Q: The target is the 16S rRNA (guanine(966)-N(2))-methyltransferase RsmD.

Target sequence: MRLSGGERSGQRLAAPRGSRTRPTPAKVREALFAVLGKRVEGARVLDLFAGSGALGFEAISRGAASVVFVDNDANAVMSIRRNAVRLIPDPERWRILPMTASRALRTLRGTFDVVLVDPPYQRGAAEELTLLMQRGLLAQSGVAVVEHPSSARATLPASLSLLKQTRYGDTALTFAIVRGDGETVPEDRVQTVASRRSSPAKTPGGRRRPGTR

Starting minibinder: MKLTEDEIFFQIVKIFGSSKTLEEFKSKIRKFLKEHPENEKEVKEQVKRQYDIYIETLELDEKEAQ

Backbone model:
């Protein structure tokens, strides 16, 4: 498998032996990073189900500041290490957590700007996204990216807002951001018709938006 | 007797994965060091690099096991 963009474009990754998940196709990976755009530059990246590490290595190649790879499979961990030593000479820019995503999310501290979630076997990621948000690990301006089957929906906790969804055959990508832009202030007693987000509930027959008739 | 950096990494990963408590992890690392004294510097360096994660993970595991 080859990295598709950035400083390490064209570099080959050694694949883990007996991988239990199919690698993300290069076109899907390319599309993922096209949507992320400048968010990757200088980003602290978390690759929660790293596998070969392709997503995390692609992020580094495209200018991410650092990557934490999480995988519980010994073969994946070995493959990631071999590639990281070769592709990321500064050891302070990468870590490998040889554990489940749940253990990593309970243990990690700080925040990440990009969190990549590609769970195996059509398994959903709802629990990991909930834990990510409960632990405050996604930065306020950060984005979580979930790879899932096109036939399934990514279940997002209430603390995440959908940013974008894309589809490539059987594979879908869901991009989510922190629902902090609409921080709800307590409804002010002085606020009436021109108030914030809860005003529509007081208009019978389909509340008109503030500023519309 | 001297192990490569990758062999050391893999052994530390195995020790971490088989340990239920921080004290068990430390004990197994000490045993590993006794078996490979010529690798002491690299073993300590690799453990130190991720020590905060090892401590916190195993302490949380102990708490949840109670």
């Amino acid at each position: 498998m080859r990295l598709s963009g950035g400083e390490r474009s064209g570099q080959r990754l050694a694949a883990p032996r007996g991988s239990r998940t199919r690698p993300t196709p290069a076109k899907v990976r390319e599309a993922l990073f096209a949507v992320l755009g400048k968010r990757v530059e200088g980003a602290r990246v978390l690759d929660l189900f790293a596998g070969s590490g392709a997503l995390g290595f692609e992020a580094i190649s495209r200018g991410a500041a650092s990557v934490v790879f999480v995988d519980n499979d010994a073969n994946a961990v070995m493959s990631i290490r071999r590639n990281a030593v070769r592709l990321i000479p500064d050891p302070e820019r990468w870590r490998i957590l040889p554990m489940t995503a749940s253990r990593a999310l309970r243990t990690l501290r700080g925040t990440f700007d990009v969190v990549l979630v590609d769970p195996p076997y059509q398994r959903g990621a709802a629990e990991e996204l909930t834990l990510l948000m409960q632990r405050g690990l996604l930065a306020q301006s950060g984005v979580a990216v979930v790879e899932h089957p096109s036939s399934a929906r990514a279940t997002l906790p209430a603390s995440l807002s959908l940013l974008k969804q894309t589809r490539y055959g059987d594979t879908a990508l869901t991009f989510a951001i922190v629902r902090g832009d609409g921080e709800t202030v307590p409804e002010d007693r002085v606020q009436t018709v021109a108030s914030r987000r809860s005003s529509p509930a007081k208009t019978p027959g389909g509340r008109r938006r503030p500023g519309t008739r | 007797m001297k192990l490569t950096e990758d062999e050391i990494f893999f052994q530390i990963v195995k020790i971490f994965g088989s340990s239920k408590t921080l004290e068990e992890f430390k004990s197994k690392i000490r045993k590993f060091l006794k078996e490979h004294p010529e690798n002491e510097k690299e073993v300590k360096e690799q453990v130190k690099r991720q020590y905060d994660i090892y401590i916190e993970t195993l302490e949380l595991d102990e708490k949840e096991a109670q």

A: All structures and effects described here come from a structure prediction model, not from binding measurements.

Q: What does I53G+E56D do in the binder's third helix?

A: Predicted binding is reduced, so the starting design stays the baseline. There, I53 rests against the target's R95, L97 and T107, while E56 touches T107 and forms a salt bridge with R109. The variant has no reliable pose, but glycine presumably gives up the packing, and the shorter aspartate may not reach the arginine.

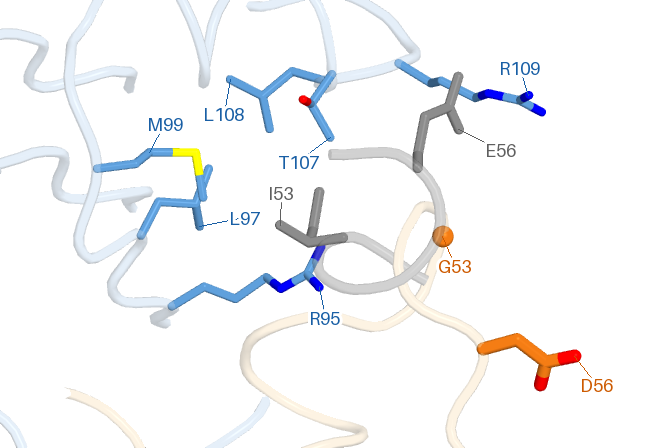
I53G+E56D laid onto the baseline pose, with old side chains gray, new ones orange and target residues, including R95, L97, T107 and R109, blue. Each close-up shows one of several predicted models, with close polar atoms joined by dashes; the description keeps to bonds found in a majority of the models.

Q: And R49E+T57V, on the same helix?

A: Predicted affinity falls. In the baseline, R49 hydrogen-bonds to the target backbone at P91 and W94, despite the like charge of R81 nearby. Binder T57 touches target M99 and hydrogen-bonds to T107. Neither new side chain can donate a hydrogen bond, a possible cause, although the variant's placement is uncertain.

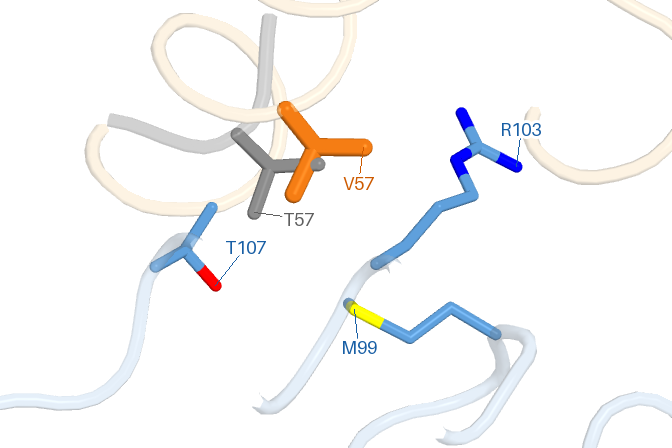
T57V near target M99, R103 and T107.

Q: What about F9L+F10H in the first helix?

A: Predicted affinity is far lower. Binder F9 lies against target V77, M78, R81 and I96, with F10 also on M78. A smaller leucine and a more polar histidine probably cover this largely hydrophobic patch less well, but no dependable pose confirms it.

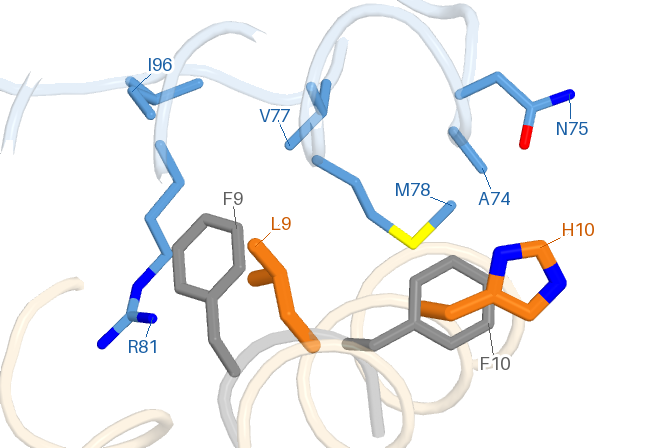
F9L+F10H near target V77, M78, R81 and I96.

Q: How does F9L+L60I fare?

A: It is expected to hurt. Besides losing the F9 ring, it replaces binder L60, which leans on target R106, with a beta-branched residue less suited to a helix. The complex is not confidently modelled, and neither change can be blamed alone.

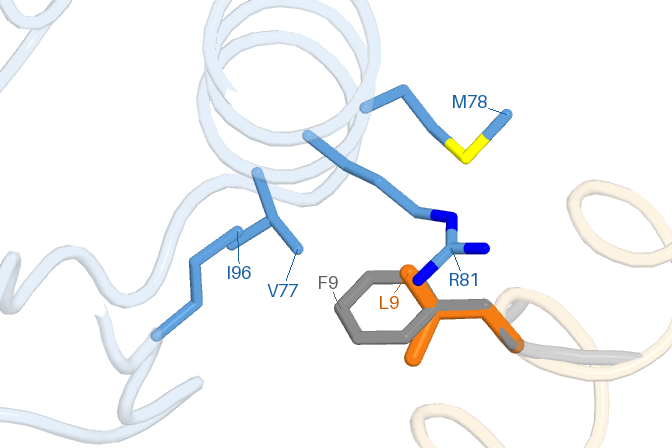
F9L laid onto the baseline pose beside target V77, M78, R81 and I96.

Q: What happens with D61E+E64A, near the binder's C-terminus?

A: Predicted binding is essentially unchanged, and the baseline stays. Glutamate at 61 preserves the salt bridge to target R103, while alanine at 64 gives up the one to R106. This suggests that the E64 bridge contributes little.

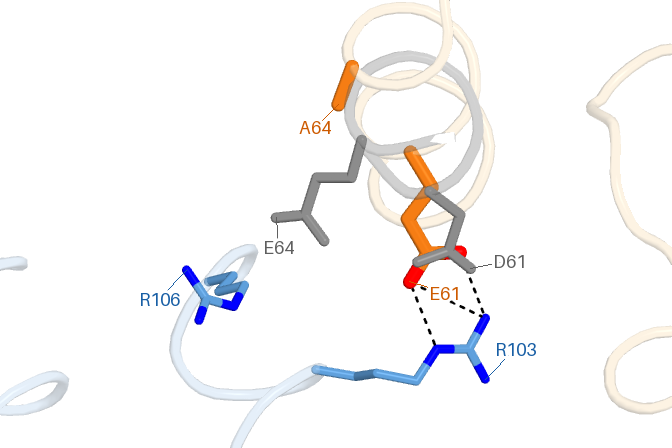
D61E+E64A with target R103 and R106.

Q: And F9T+I53T?

A: Predicted affinity falls sharply, and the binder cannot be placed with confidence. A small, polar threonine is probably a poor substitute for the ring on the target's V77 and M78, for the isoleucine against L97, or for both.

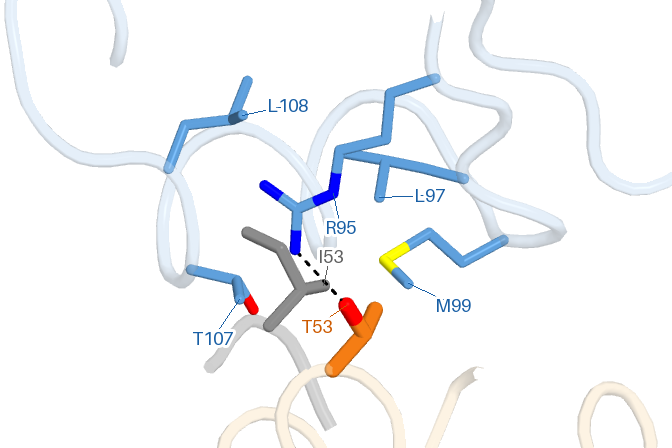
I53T near target R95, L97 and T107.

Q: What does F16Q+R49Q give?

A: It is far inferior by the score. Binder F16, in the first helix, normally covers target P98 and M99. Glutamine offers less hydrophobic surface there, and at 49 it has less reach than arginine toward the target's P91 and W94 backbone. Without a trustworthy pose, both explanations remain inferences.

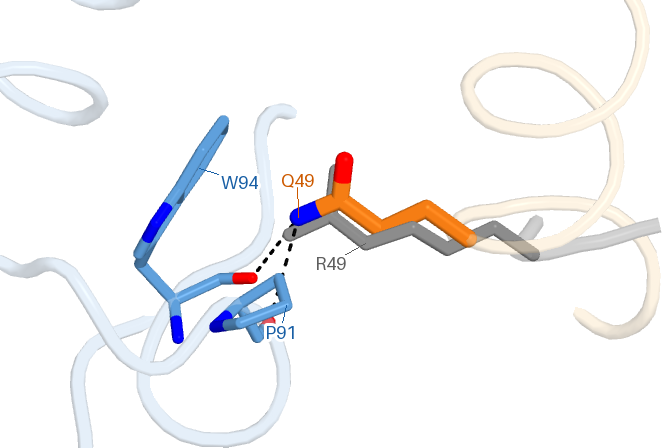
R49Q near target P91 and W94.

Q: How about I53Y+T57W?

A: Predicted binding is reduced. These large aromatics replace compact residues facing the target's L97, M99 and T107, and the threonine hydroxyl that bonds to T107 is gone. Crowding is plausible, though the prediction settles on no clear arrangement.

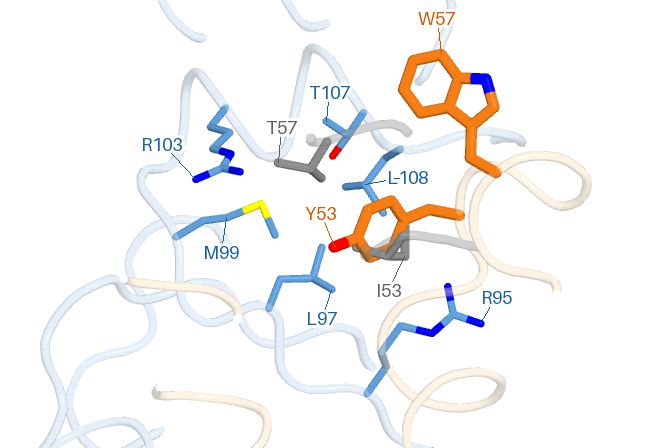
I53Y+T57W near target R95, L97, M99 and T107.

Q: What does F10Y do by itself?

A: Predicted affinity rises, making this the new baseline. Tyrosine sits against target M78 as phenylalanine does. Elsewhere, binder D6 gains contact with M78, and binder I53 loses contact with target T107. The hydroxyl may suit a partly exposed position, but no new hydrogen bond to the target explains the gain.

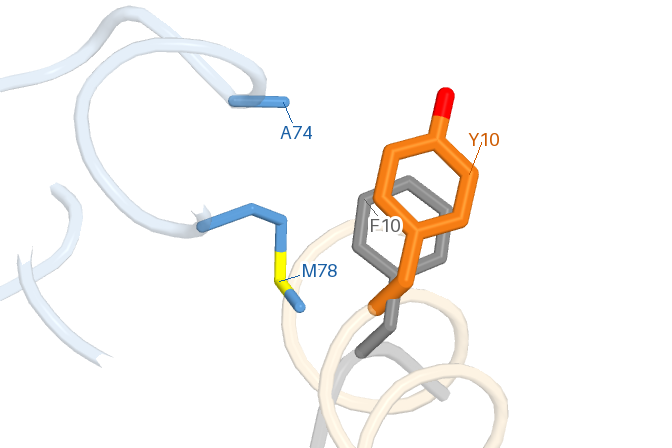
F10Y beside target A74 and M78.

Q: With Y10 in place, what about E5D+Y51W?

A: This step is expected to help, and both changes carry forward. The first-helix E5 salt bridge to target R81 dwindles to a marginal contact with aspartate. Position 51, in the third helix, has no persistent target contact before or after. Binder I53 and E56 pick up packing against target T107, while D6 loses its contact with M78. These shifts do not clearly explain the result, and neither change is isolated.

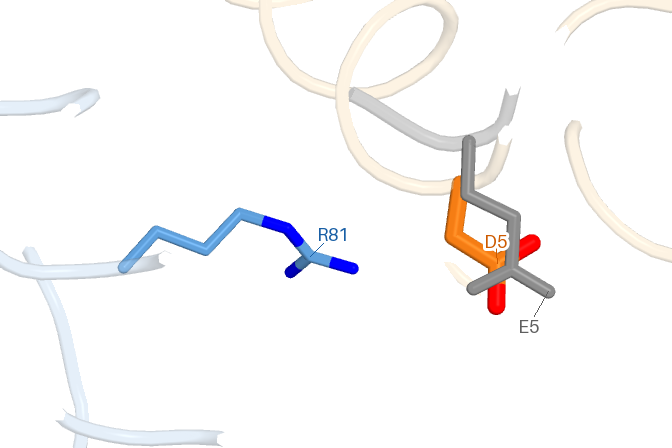
E5D beside target R81.

Q: What comes of F16Y+L60E?

A: Predicted binding is greatly reduced. Y16 still covers target P98 and M99, but E60 loses the leucine's contact with R106 and forms no steady salt bridge in its place. Binder T57 also trades its hydrogen bond to target T107 for simple packing. Position 60 may need nonpolar surface more than charge, though the tyrosine could share the blame.

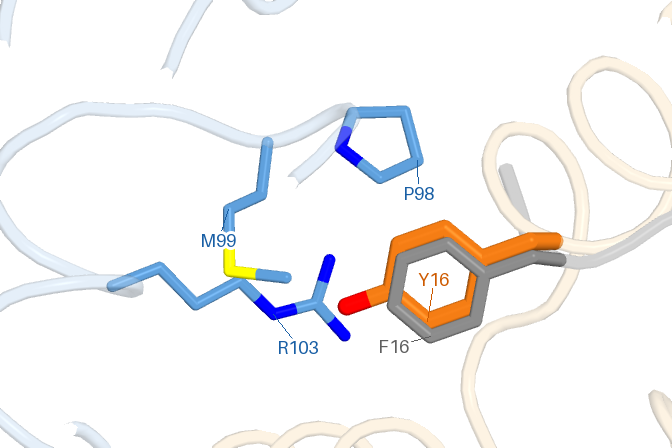
F16Y with target P98, M99 and R103.

Q: And Y10E+E64W?

A: Predicted affinity is lower. E10 still touches target M78, while W64 loses the R106 salt bridge and finds no stable partner. Binder L60 gains contact with target T107. Since losing that bridge is tolerated in D61E+E64A, the missing ring at 10 is the likelier cause, although an exposed tryptophan may also cost something.

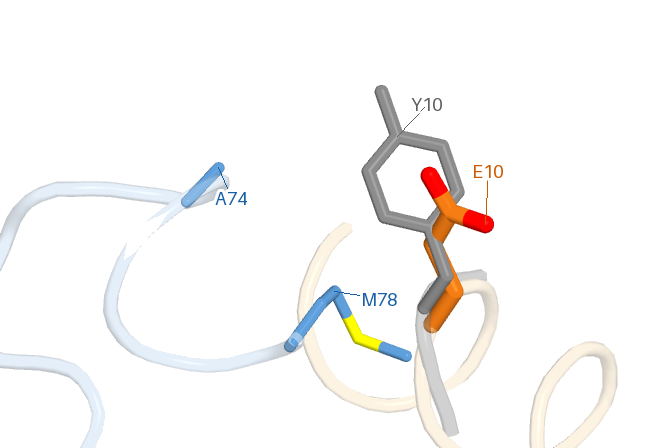
Y10E beside target A74 and M78.

Q: What is the effect of D61G?

A: Predicted affinity stays about level, and the change is not kept. The salt bridge to target R103 disappears, with glycine only grazing that residue, so this bridge appears dispensable.

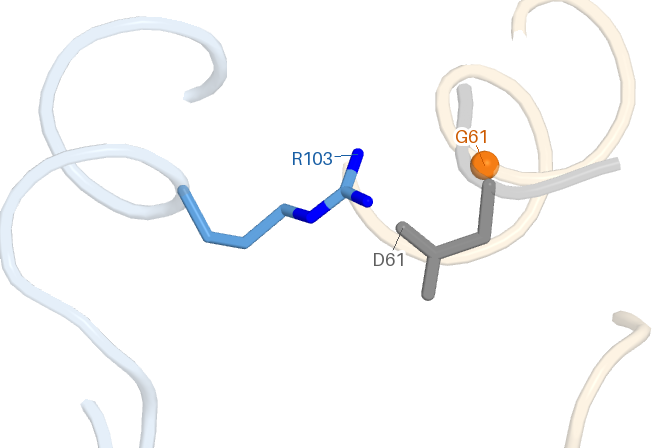
D61G beside target R103.

Q: How does Q50I+L60N do in the third helix?

A: It is expected to hurt badly. Binder Q50 hydrogen-bonds to the backbone of I96 in a target strand, which the isoleucine side chain cannot do. N60 only brushes target R106 and T107, and binder F16 loses contact with P98. Losing either the backbone bond or the leucine packing could account for the drop.

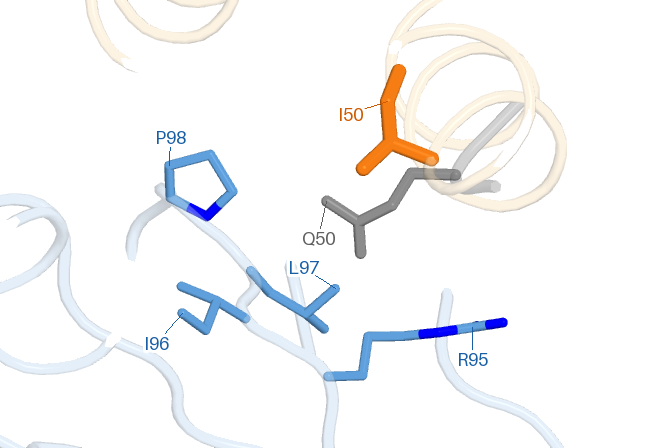
Q50I beside target R95, I96, L97 and P98.

Q: What about V47L+Q50N, also in that helix?

A: Predicted binding is greatly improved, and this becomes the baseline. N50 keeps the hydrogen bond to the target's I96 backbone and adds packing against R95. Binder L47, like the valine, makes no lasting target contact.

Elsewhere, binder D6, V13 and F16 gain contacts with target M78, V77 and R103, respectively. Binder F16 leaves P98, I53 leaves T107, and D52 loses its salt bridge to R95. The shorter amide may let the helices settle more snugly, or leucine may adjust the binder's own packing; this step cannot separate the two.

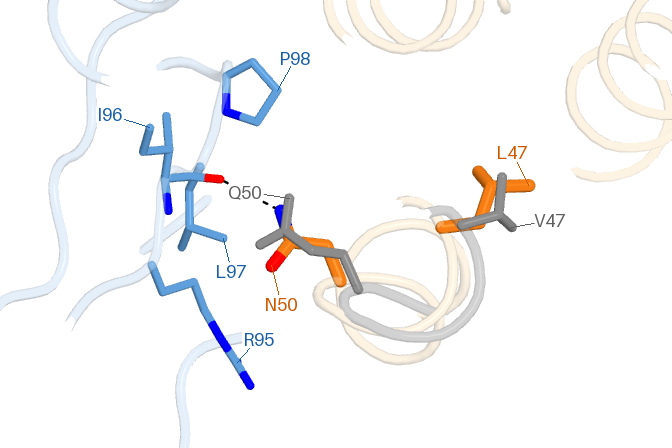
V47L+Q50N with target R95, I96, L97 and P98.

Q: And F16Y+W51K?

A: Predicted affinity falls steeply, so the baseline stands. Y16 stays against target R103 and adds a hydrogen bond to it, but loses M99. Binder T57 gains packing on target T107, and K51, like the tryptophan, does not steadily engage the target. Both steps containing F16Y fare badly, which casts suspicion on the hydroxyl, but lysine might also disturb the binder's own structure.

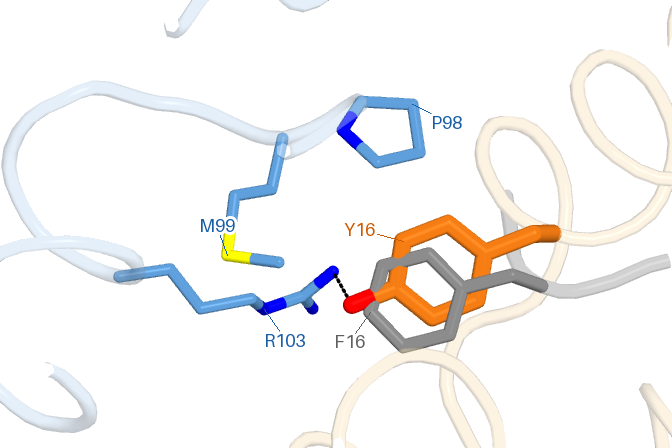
F16Y near target P98, M99 and R103.

Q: Which design comes out best overall?

A: The one carrying E5D+F10Y+V47L+Q50N+Y51W. Its predicted affinity is far higher than that of the starting design, and its interface is confidently modelled.

Final sequence: MKLTDDEIFYQIVKIFGSSKTLEEFKSKIRKFLKEHPENEKEVKEQLKRNWDIYIETLELDEKEAQ

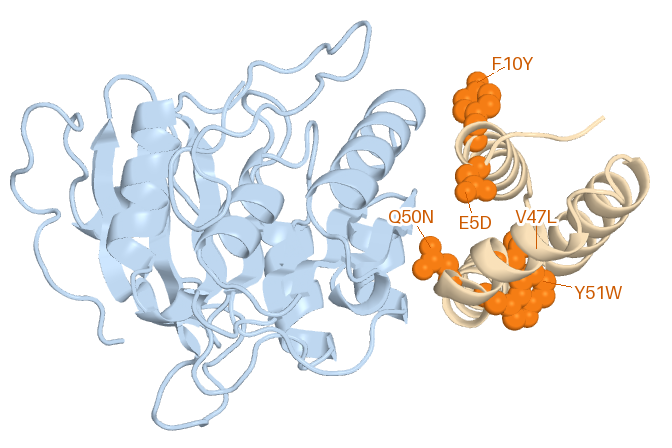
The final complex, with the target pale blue, the binder pale orange and side chains that differ from the start as orange spheres.

Q: What does this target want from a binder?

A: On the binder's first helix, the predictions favor aromatic packing: F9 against target V77, M78, R81 and I96, Y10 on M78, and F16 on M99 and R103, with binder V13 packing between them. On the third helix, they favor hydrogen bonds to the target backbone, from R49 to P91 and W94 and from an amide at 50 to I96, best as asparagine alongside L47. Further along, they favor keeping I53 against target R95, L97 and M99, a compact T57, E56 paired with R109, and L60 against R106.

The salt bridges from binder D61 and E64 each appear optional. Judging mostly from paired changes, the predictions favor avoiding smaller or more polar residues at 9, 16 and 53, bulky aromatics at 53 and 57, polar residues at 60, and side chains that give up the backbone hydrogen bonds at 49 and 50.